# Side-chain changes in a minibinder against a Halobacillus YgjP-like protein

The surface covered by the binder centred on an exposed β-strand of the target, a YgjP-like metallopeptidase domain-containing protein from Halobacillus. A loop bearing a phenylalanine led into this strand and an acidic loop led out of it. Nearby were one helical surface of aromatic residues and lysines and another carrying several carboxylates.

Target sequence: MPLIEIEQHPVSYQIERLEDIQFVKLYLDDLNGIKISAPASKPWDAVEAFLLKKADWIWEKWTNIHPDLYGVNEGERLPYLGRKYKLISETGQVQEPEFTFSKGKFIFTYPEHFTEEQMVTELTKCRDVWYKKKAEEKFPSLSESSVFIEEDHLRLGEKKADEILLNWRLIKRSKKEISRHIEDLKEEKTY

Starting minibinder, 63 residues: MFEIEKEEFEGDDFIVTAYVPNPKTGRERYIILMFEIDAENEESRQREAERALKIAKEILKKQ

Predicted complex (target, then binder):
């Protein structure tokens, strides 16, 4: 599955070539992500260039559909399983940054020598690692089907045979919502 | 069953925005279709947009 970079994130997309079409079609589906249909005669680099030209448009539309998954309007509270919890960032006597969730709040502890830029960068990395770990722990309990996480950030998931792959960012939503997305994926019609 | 929210041009791109309900979950899927239109004048541009809309409706019916 081909990849492009959108807003510094690797994003997979589906592509098909058809003899019967006269122009490029781009689909942005809030469940399935990006699909492109191109004329059989159009060169690969032209199709890729078209998609990259639309990258800002794609990102804008996707984050408007799912603002909660990408940190839009989060402020100083972080989402987890449908609730928002306070984030406390503090320096401490640690060799490496630590990100934990305890007693209903997130705590990020980092070395005193970090610049503000280093603190922000490491917070993002540690937070995302924490979210992915929790997704791996929680998602399997929400379905009788085998559920795994997926790194793709511009779709909610996909169904592969007997397996469901979910966008790990869905850990930010309630268990009820995540279960609904699993049901959507099980009932998906291919187009 | 689907409902087209809007049809519009952004430059030479014709865009169809639609909602498609999932009958089992009640969730409305939000689908945006973009068609690249390469037309020499406004009349042919509108004809190509009408053809693209017909194609979009066929795609949306299959959802």
């Amino acid at each position: 599955m081909p990849l492009i970079e959108i807003e510094q994130h690797p994003v997979s997309y589906q592509i098909e070539r058809l003899e019967d079409i006269q122009f490029v079609k781009l689909y942005l589906d809030d469940l399935n992500g990006i699909k492109i249909s191109a004329p059989a005669s159009k060169p690969w680099d032209a199709v890729e260039a078209f998609l990259l030209k639309k990258a800002d448009w794609i990102w804008e539309k996707w984050t408007n559909i799912h603002p909660d998954l990408y940190g839009v309007n989060e402020g100083e509270r972080l989402p987890y399983l449908g609730r928002k919890y306070k984030l406390i960032s503090e320096t401490g006597q640690v060799q490496e940054p630590e990100f934990t969730f305890s007693k209903g709040k997130f705590i990020f502890t980092y070395p005193e020598h970090f610049t503000e830029e280093q603190m922000v960068t490491e917070l993002t990395k540690c937070r995302d690692v924490w979210y992915k770990k929790k997704a791996e722990e929680k998602f399997p309990s929400l379905s009788e089907s085998s559920v795994f996480i997926e790194e793709d950030h511009l779709r909610l998931g996909e169904k592969k045979a007997d397996e469901i792959l979910l966008n790990w960012r869905l850990i930010k939503r309630s268990k009820k919502e995540i279960s609904r997305h699993i049901e959507d994926l099980k009932e998906e019609k291919t187009y | 069953m689907f409902e087209i929210e809007k049809e519009e041009f952004e430059g030479d791109d014709f865009i169809v925005t639609a909602y498609v309900p999932n009958p089992k979950t009640g969730r409305e899927r939000y689908i945006i279709l973009m068609f690249e239109i390469d037309a020499e004048n406004e009349e042919s541009r509108q004809r190509e947009a009408e053809r693209a809309l017909k194609i979009a409706k066929e795609i949306l019916k299959k959802q």

All structures and binding effects described here were computed, and none was measured experimentally.

In the starting model, the binder's third strand paired with the target, its residues 30, 32, 34 and 36 forming backbone hydrogen bonds with target D30, L28, L26 and V24, respectively. Each round applied changes to the parent sequence, meaning the best design up to that point, and was judged against it.

## Round 1: Y30R and R51K

It would seem that Y30R with R51K left predicted affinity where it was, and the parent sequence was retained. On the third strand, arginine reproduced the tyrosine's backbone bonds to target D30 and its contact with target I65. In the binder's helix, lysine gave up a hydrogen bond to target Q22, and elsewhere binder I32 lost touch with target L28.

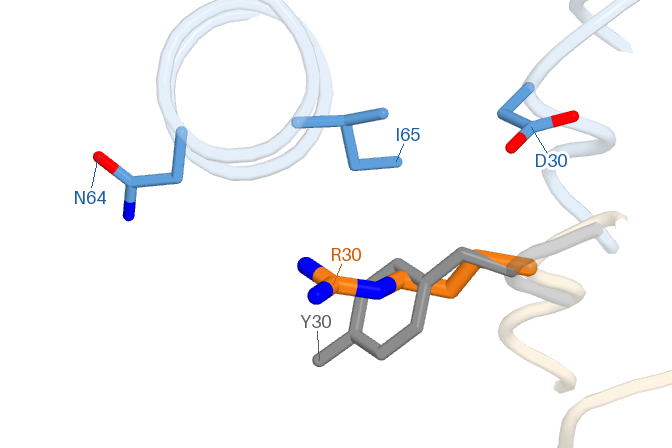
Y30R beside target D30, N64 and I65, with the old side chain in gray, the new one in orange and target residues in blue. In every panel, a dashed line is a polar contact in that particular model; the text counts only contacts that most of the models share.

## Round 2: R51A and K62R

The model indicated that R51A with K62R left the interface intact, and neither was adopted. Alanine removed the hydrogen bond to target Q22, again suggesting that it was dispensable. Helix position 62 had no lasting contact with the target as either residue.

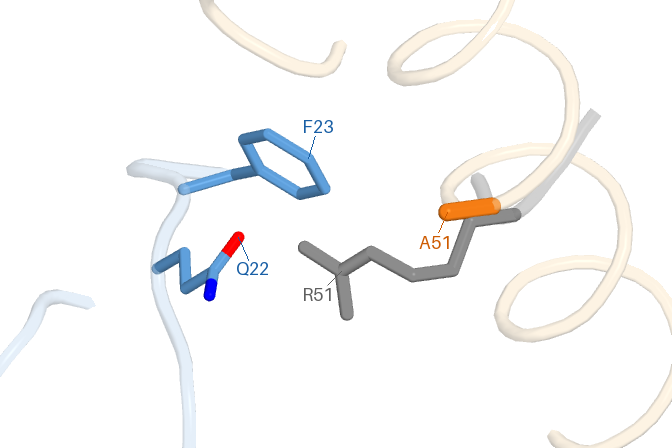
R51A near target Q22 and F23.

## Round 3: R29K and M34L

The affinity prediction for R29K with M34L showed no departure from the parent sequence, which stayed in place. On the third strand, lysine kept the salt bridge to target D29, added one to target E188 and touched target L31. Leucine lay against target L26, K54 and W57, as methionine had, and also reached F50.

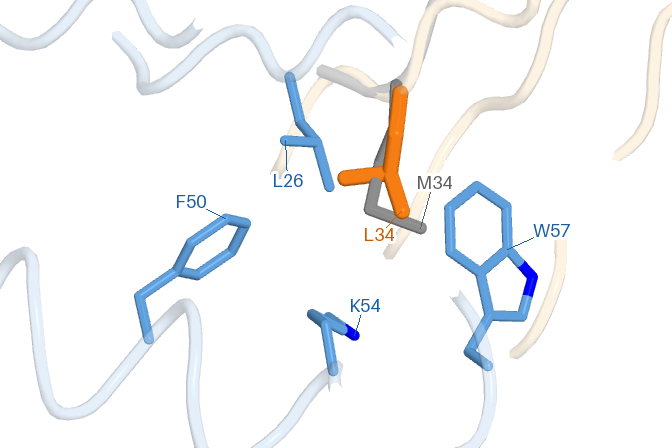
M34L among target L26, F50, K54 and W57.

## Round 4: Y30K and R51I

Y30K with R51I appeared to leave predicted affinity higher, and both entered the parent sequence. Lysine preserved the strand pairing with target D30 and the contact with target I65, but shed the tyrosine's other interactions with D30. Isoleucine lost the bond to target Q22 without finding a steady partner, while binder T25 settled against target D184. These contacts did not readily explain the gain.

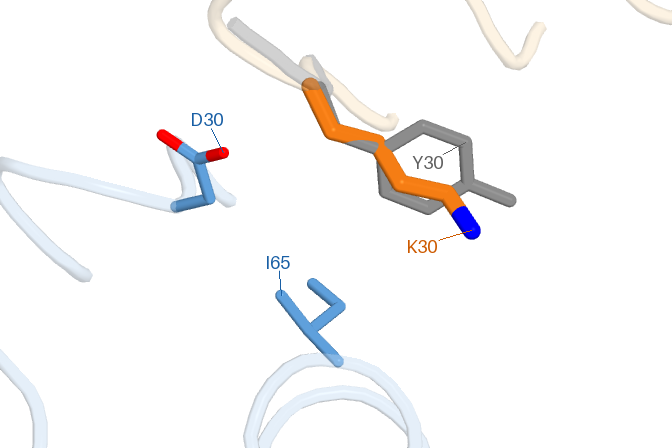
Y30K beside target D30 and I65.

## Round 5: K30R and I31T

According to the model, K30R with I31T weakened the interface, so the pair was dropped. Arginine added a backbone hydrogen bond to target D30 but left target I65. Threonine replaced isoleucine's packing against target D29 with a hydrogen bond, and binder T25 withdrew from target E183 and D184. The new polar bonds, which compete with water, may not have repaid the lost packing.

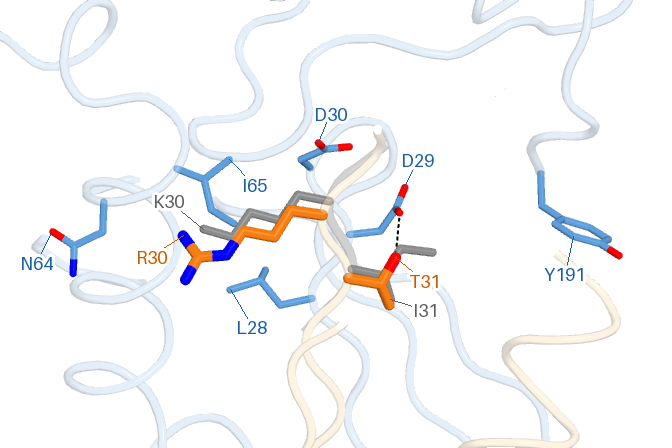
K30R and I31T with target L28, D29, D30 and I65.

## Round 6: R27Y and Q63N

Computed affinity for R27Y with Q63N was level with that of the parent sequence, which was kept. At the start of the binder's third strand, arginine had formed salt bridges with target D30 and D184. Tyrosine instead hydrogen-bonded to D30 and rested against target H181 and D184, suggesting that a positive charge was not essential there. At the binder's C-terminus, asparagine lay against target Y191, which glutamine had only grazed.

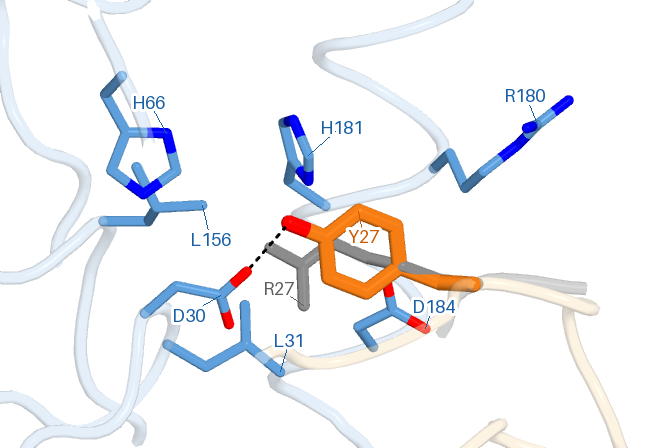
R27Y among target D30, R180, H181 and D184.

## Round 7: R27Y and I59E

It would seem that R27Y with I59E raised predicted affinity, and both were carried forward. The tyrosine sat much as before, also reaching target L156. In the binder's helix, isoleucine had offered only nonpolar contact to target K25 and Y27, whereas glutamate formed a salt bridge with the first and a hydrogen bond with the second. Since R27Y had been part of a neutral pair, this charge pairing was a plausible source of the gain, although I59E was never tested alone.

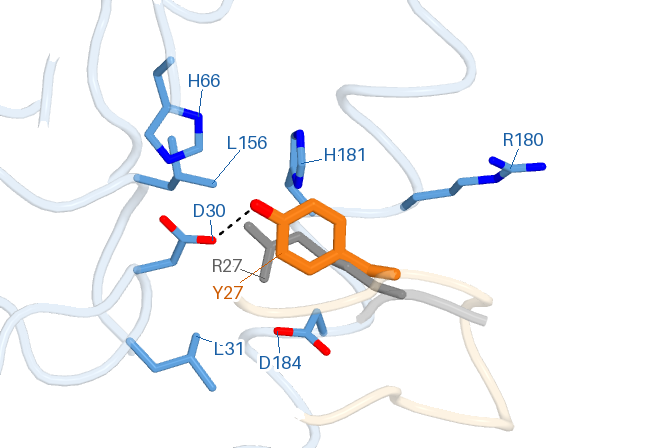
R27Y with target D30, L156, H181 and D184.

## Round 8: Y27R and K30R

The model had Y27R with K30R weakening the interface, and both were discarded. Binder R27 recovered its salt bridges to target D30 and D184 but lacked the tyrosine's contact with target L156. Binder R30 made backbone bonds to target D30, while binder T25 again parted from target D184. Both pairs containing K30R had now fared worse, hinting that lysine suited this position better, though the accompanying changes could also have been responsible.

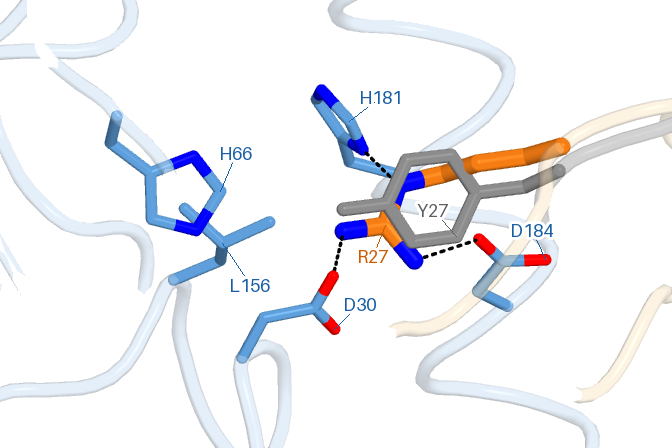
Y27R with target D30, L156, H181 and D184.

## Round 9: E10Y and I37V

For E10Y with I37V, predicted affinity did not depart from that of the parent sequence, and neither was kept. On the binder's first strand, glutamate had hydrogen-bonded to target W57 and paired with target K61, while tyrosine simply leaned on W57. The shorter valine at loop position 37 no longer reached target F23.

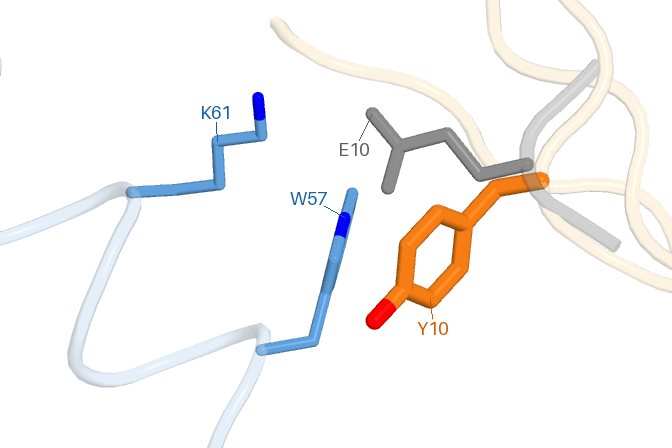
E10Y beside target W57 and K61.

## Round 10: M34L and E36N

M34L with E36N appeared to increase predicted affinity, giving a new parent sequence. Leucine occupied methionine's place among target L26, F50, K54 and W57, and asparagine kept glutamate's backbone bond to target V24 and its contact with F50. The unchanged partners left the gain unexplained. A less flexible leucine might suit this largely nonpolar site, but the neutral result of round 3 suggested that E36N or the surrounding sequence also mattered.

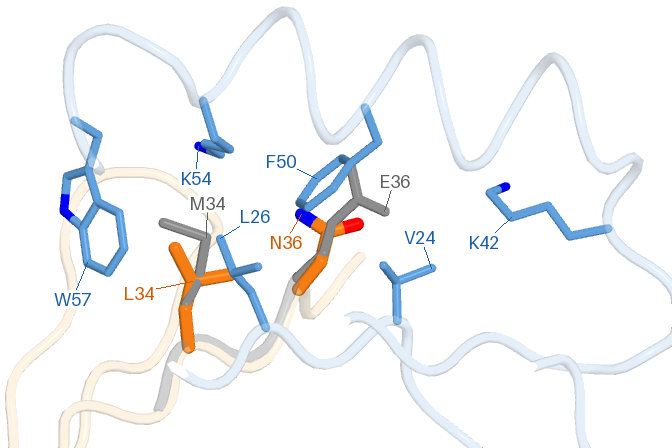
M34L and E36N with target V24, L26, F50, K54 and W57.

## Round 11: T17Y and E48L

In the model, T17Y with E48L left the interface about as strong as before, so the parent sequence stood. On the second strand, tyrosine reached and hydrogen-bonded to target K61, where threonine had lacked a steady partner. Helix position 48 touched target F23 as either glutamate or leucine. Extra contacts thus brought no evident benefit.

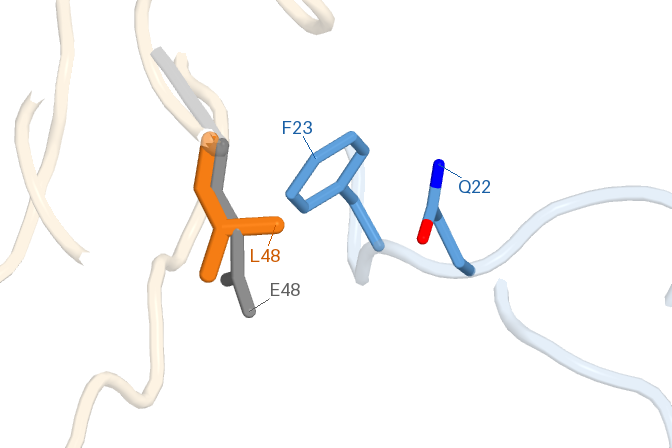
E48L near target Q22 and F23.

## Round 12: E48L and Q63N

The affinity predicted for E48L with Q63N matched that of the parent sequence, and the pair was set aside. Leucine again maintained the contact with target F23. The shorter asparagine lost glutamine's hydrogen bond to target Y27 and merely brushed target T190 and Y191. Binder K24 lost its salt bridge to target E187 as binder T25 and Y27 met target R180, possibly an even exchange.

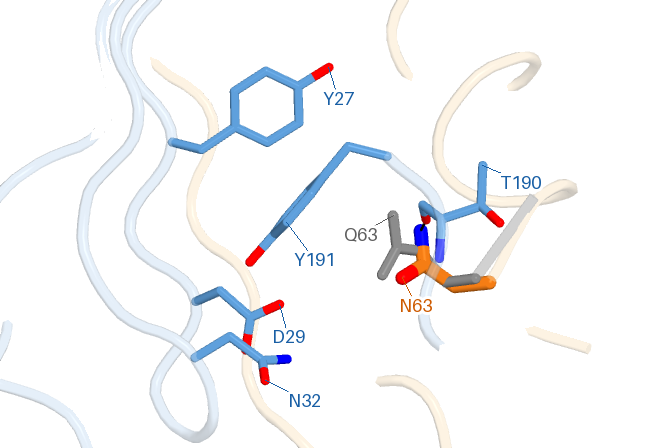
Q63N near target Y27, T190 and Y191.

## Round 13: L34K and E59I

It would seem that L34K with E59I left predicted affinity far lower, and both were rejected. Lysine preserved the backbone bond to target L26 but lost target F50 and brought a positive charge close to target K54. Isoleucine removed the salt bridge to target K25. Placing a charge in a nonpolar site beside a like charge was probably costly, though its share could not be separated from that of the lost salt bridge.

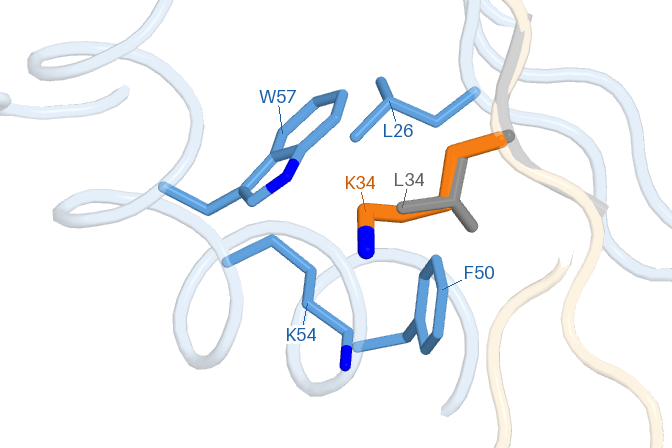
L34K among target L26, F50, K54 and W57.

## Round 14: K30F and F35Q

The model indicated that K30F with F35Q greatly weakened the interface, and neither was retained. Phenylalanine at position 30 touched target I65 just as lysine had. Further along the strand, binder F35 had lain against target F23 and K25, which glutamine scarcely reached. Loss of this aromatic packing was a likely contributor, although binder N22 and K24 also lost their polar links to target D184 and E187.

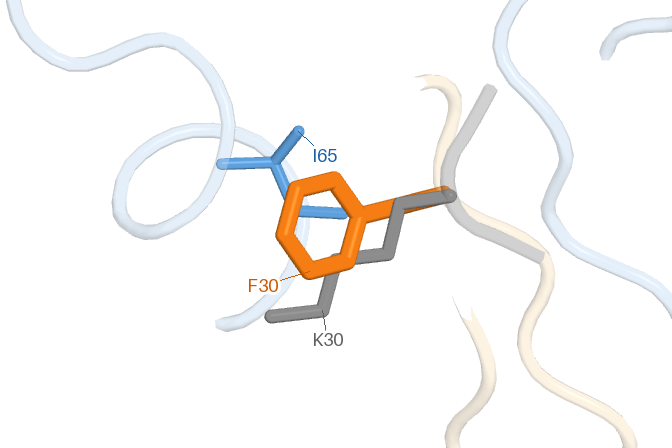
K30F beside target I65.

## Round 15: D13M and I51W

Predicted affinity for D13M with I51W showed a steep decline from the parent sequence, which was kept. On the second strand, methionine still touched target K54 but could not replace aspartate's salt bridge. Binder I51, by now in contact with target F23, gave way to a tryptophan spanning target Q22 and F23. Its bulk may have disturbed the adjacent strand, since binder L34, N36 and I37 lost, respectively, contact with target F50, the backbone bond to V24 and contact with F23.

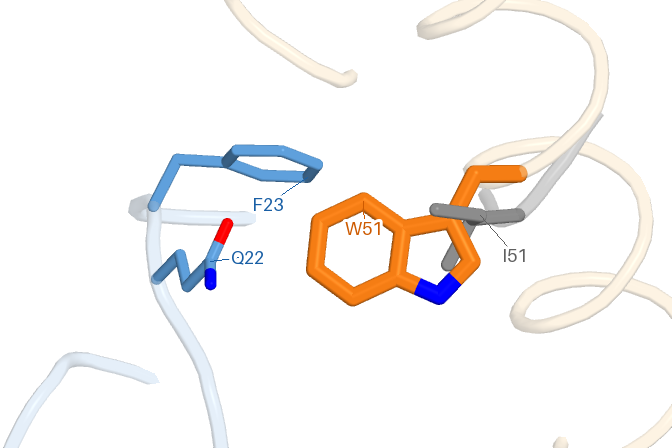
I51W beside target Q22 and F23.

## Round 16: I15V and R29K

I15V with R29K appeared to leave predicted affinity unchanged, and neither was taken forward. On the second strand, the smaller valine still reached target W57. Lysine held arginine's salt bridge to target D29 and added one to target E188, as in round 3, suggesting that either basic residue served this acidic patch.

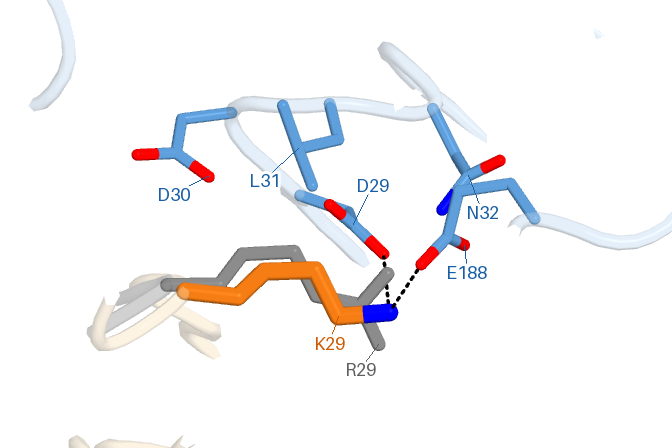
R29K with target D29, D30, L31 and E188.

## Round 17: L34T and N36V

According to the model, L34T with N36V weakened the interface severely, and the pair was dropped. Both backbone bonds survived, and valine touched target F50 as asparagine had. The short, polar threonine, however, lost all of leucine's packing against target L26, F50, K54 and W57. Leaving that site unfilled was the likeliest explanation.

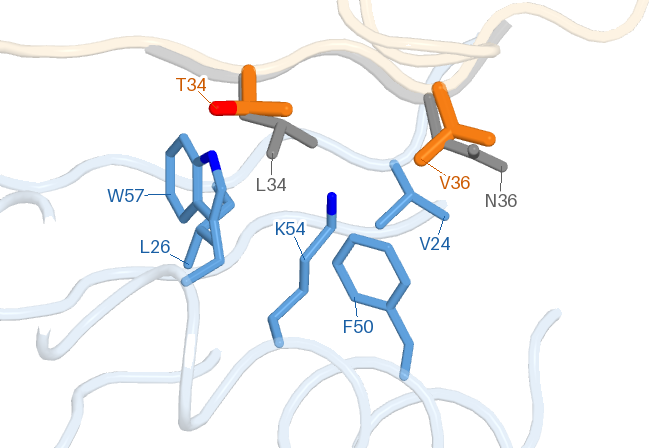
L34T and N36V with target V24, L26, F50, K54 and W57.

## The resulting design

The best design emerged from round 10 and carried R27Y, Y30K, M34L, E36N, R51I and I59E. It was predicted to bind far better than the starting minibinder, and its interface was modelled with confidence.

Final sequence: MFEIEKEEFEGDDFIVTAYVPNPKTGYERKIILLFNIDAENEESRQREAEIALKIAKEELKKQ

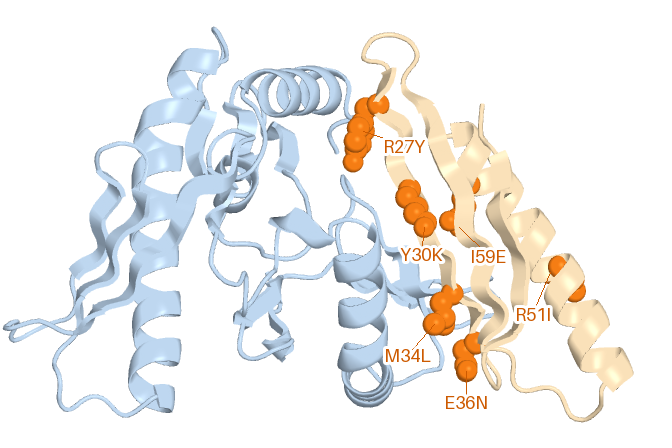
The whole final complex, with the target in pale blue, the binder in pale orange and side chains that differ from the start as orange spheres.

## What the predictions favored

The predictions favored a binder strand paired through positions 32, 34 and 36 with target L28, L26 and V24, with hydrophobic side chains on both faces. On one face, leucine or methionine at 34 filled the site formed by target L26, F50, K54 and W57. On the other, binder F35 joined the binder's helix in covering target F23.

Around this core, the preferred design matched charges, with binder D13 and E59 facing target K54 and K25, and a basic residue at 29 facing target D29. It also held tyrosine at 27, lysine at 30, asparagine at 36 and isoleucine at 51, although paired changes left their individual contributions uncertain. Binder positions 10, 15, 17, 37, 48, 62 and 63 tolerated the substitutions tried.

The predictions disfavored pairs that replaced binder K30 with arginine. The largest predicted losses came from pairs that put a charged or small polar residue at 34, removed the aromatic ring at 35, or combined a bulky residue at 51 with loss of the acid at 13.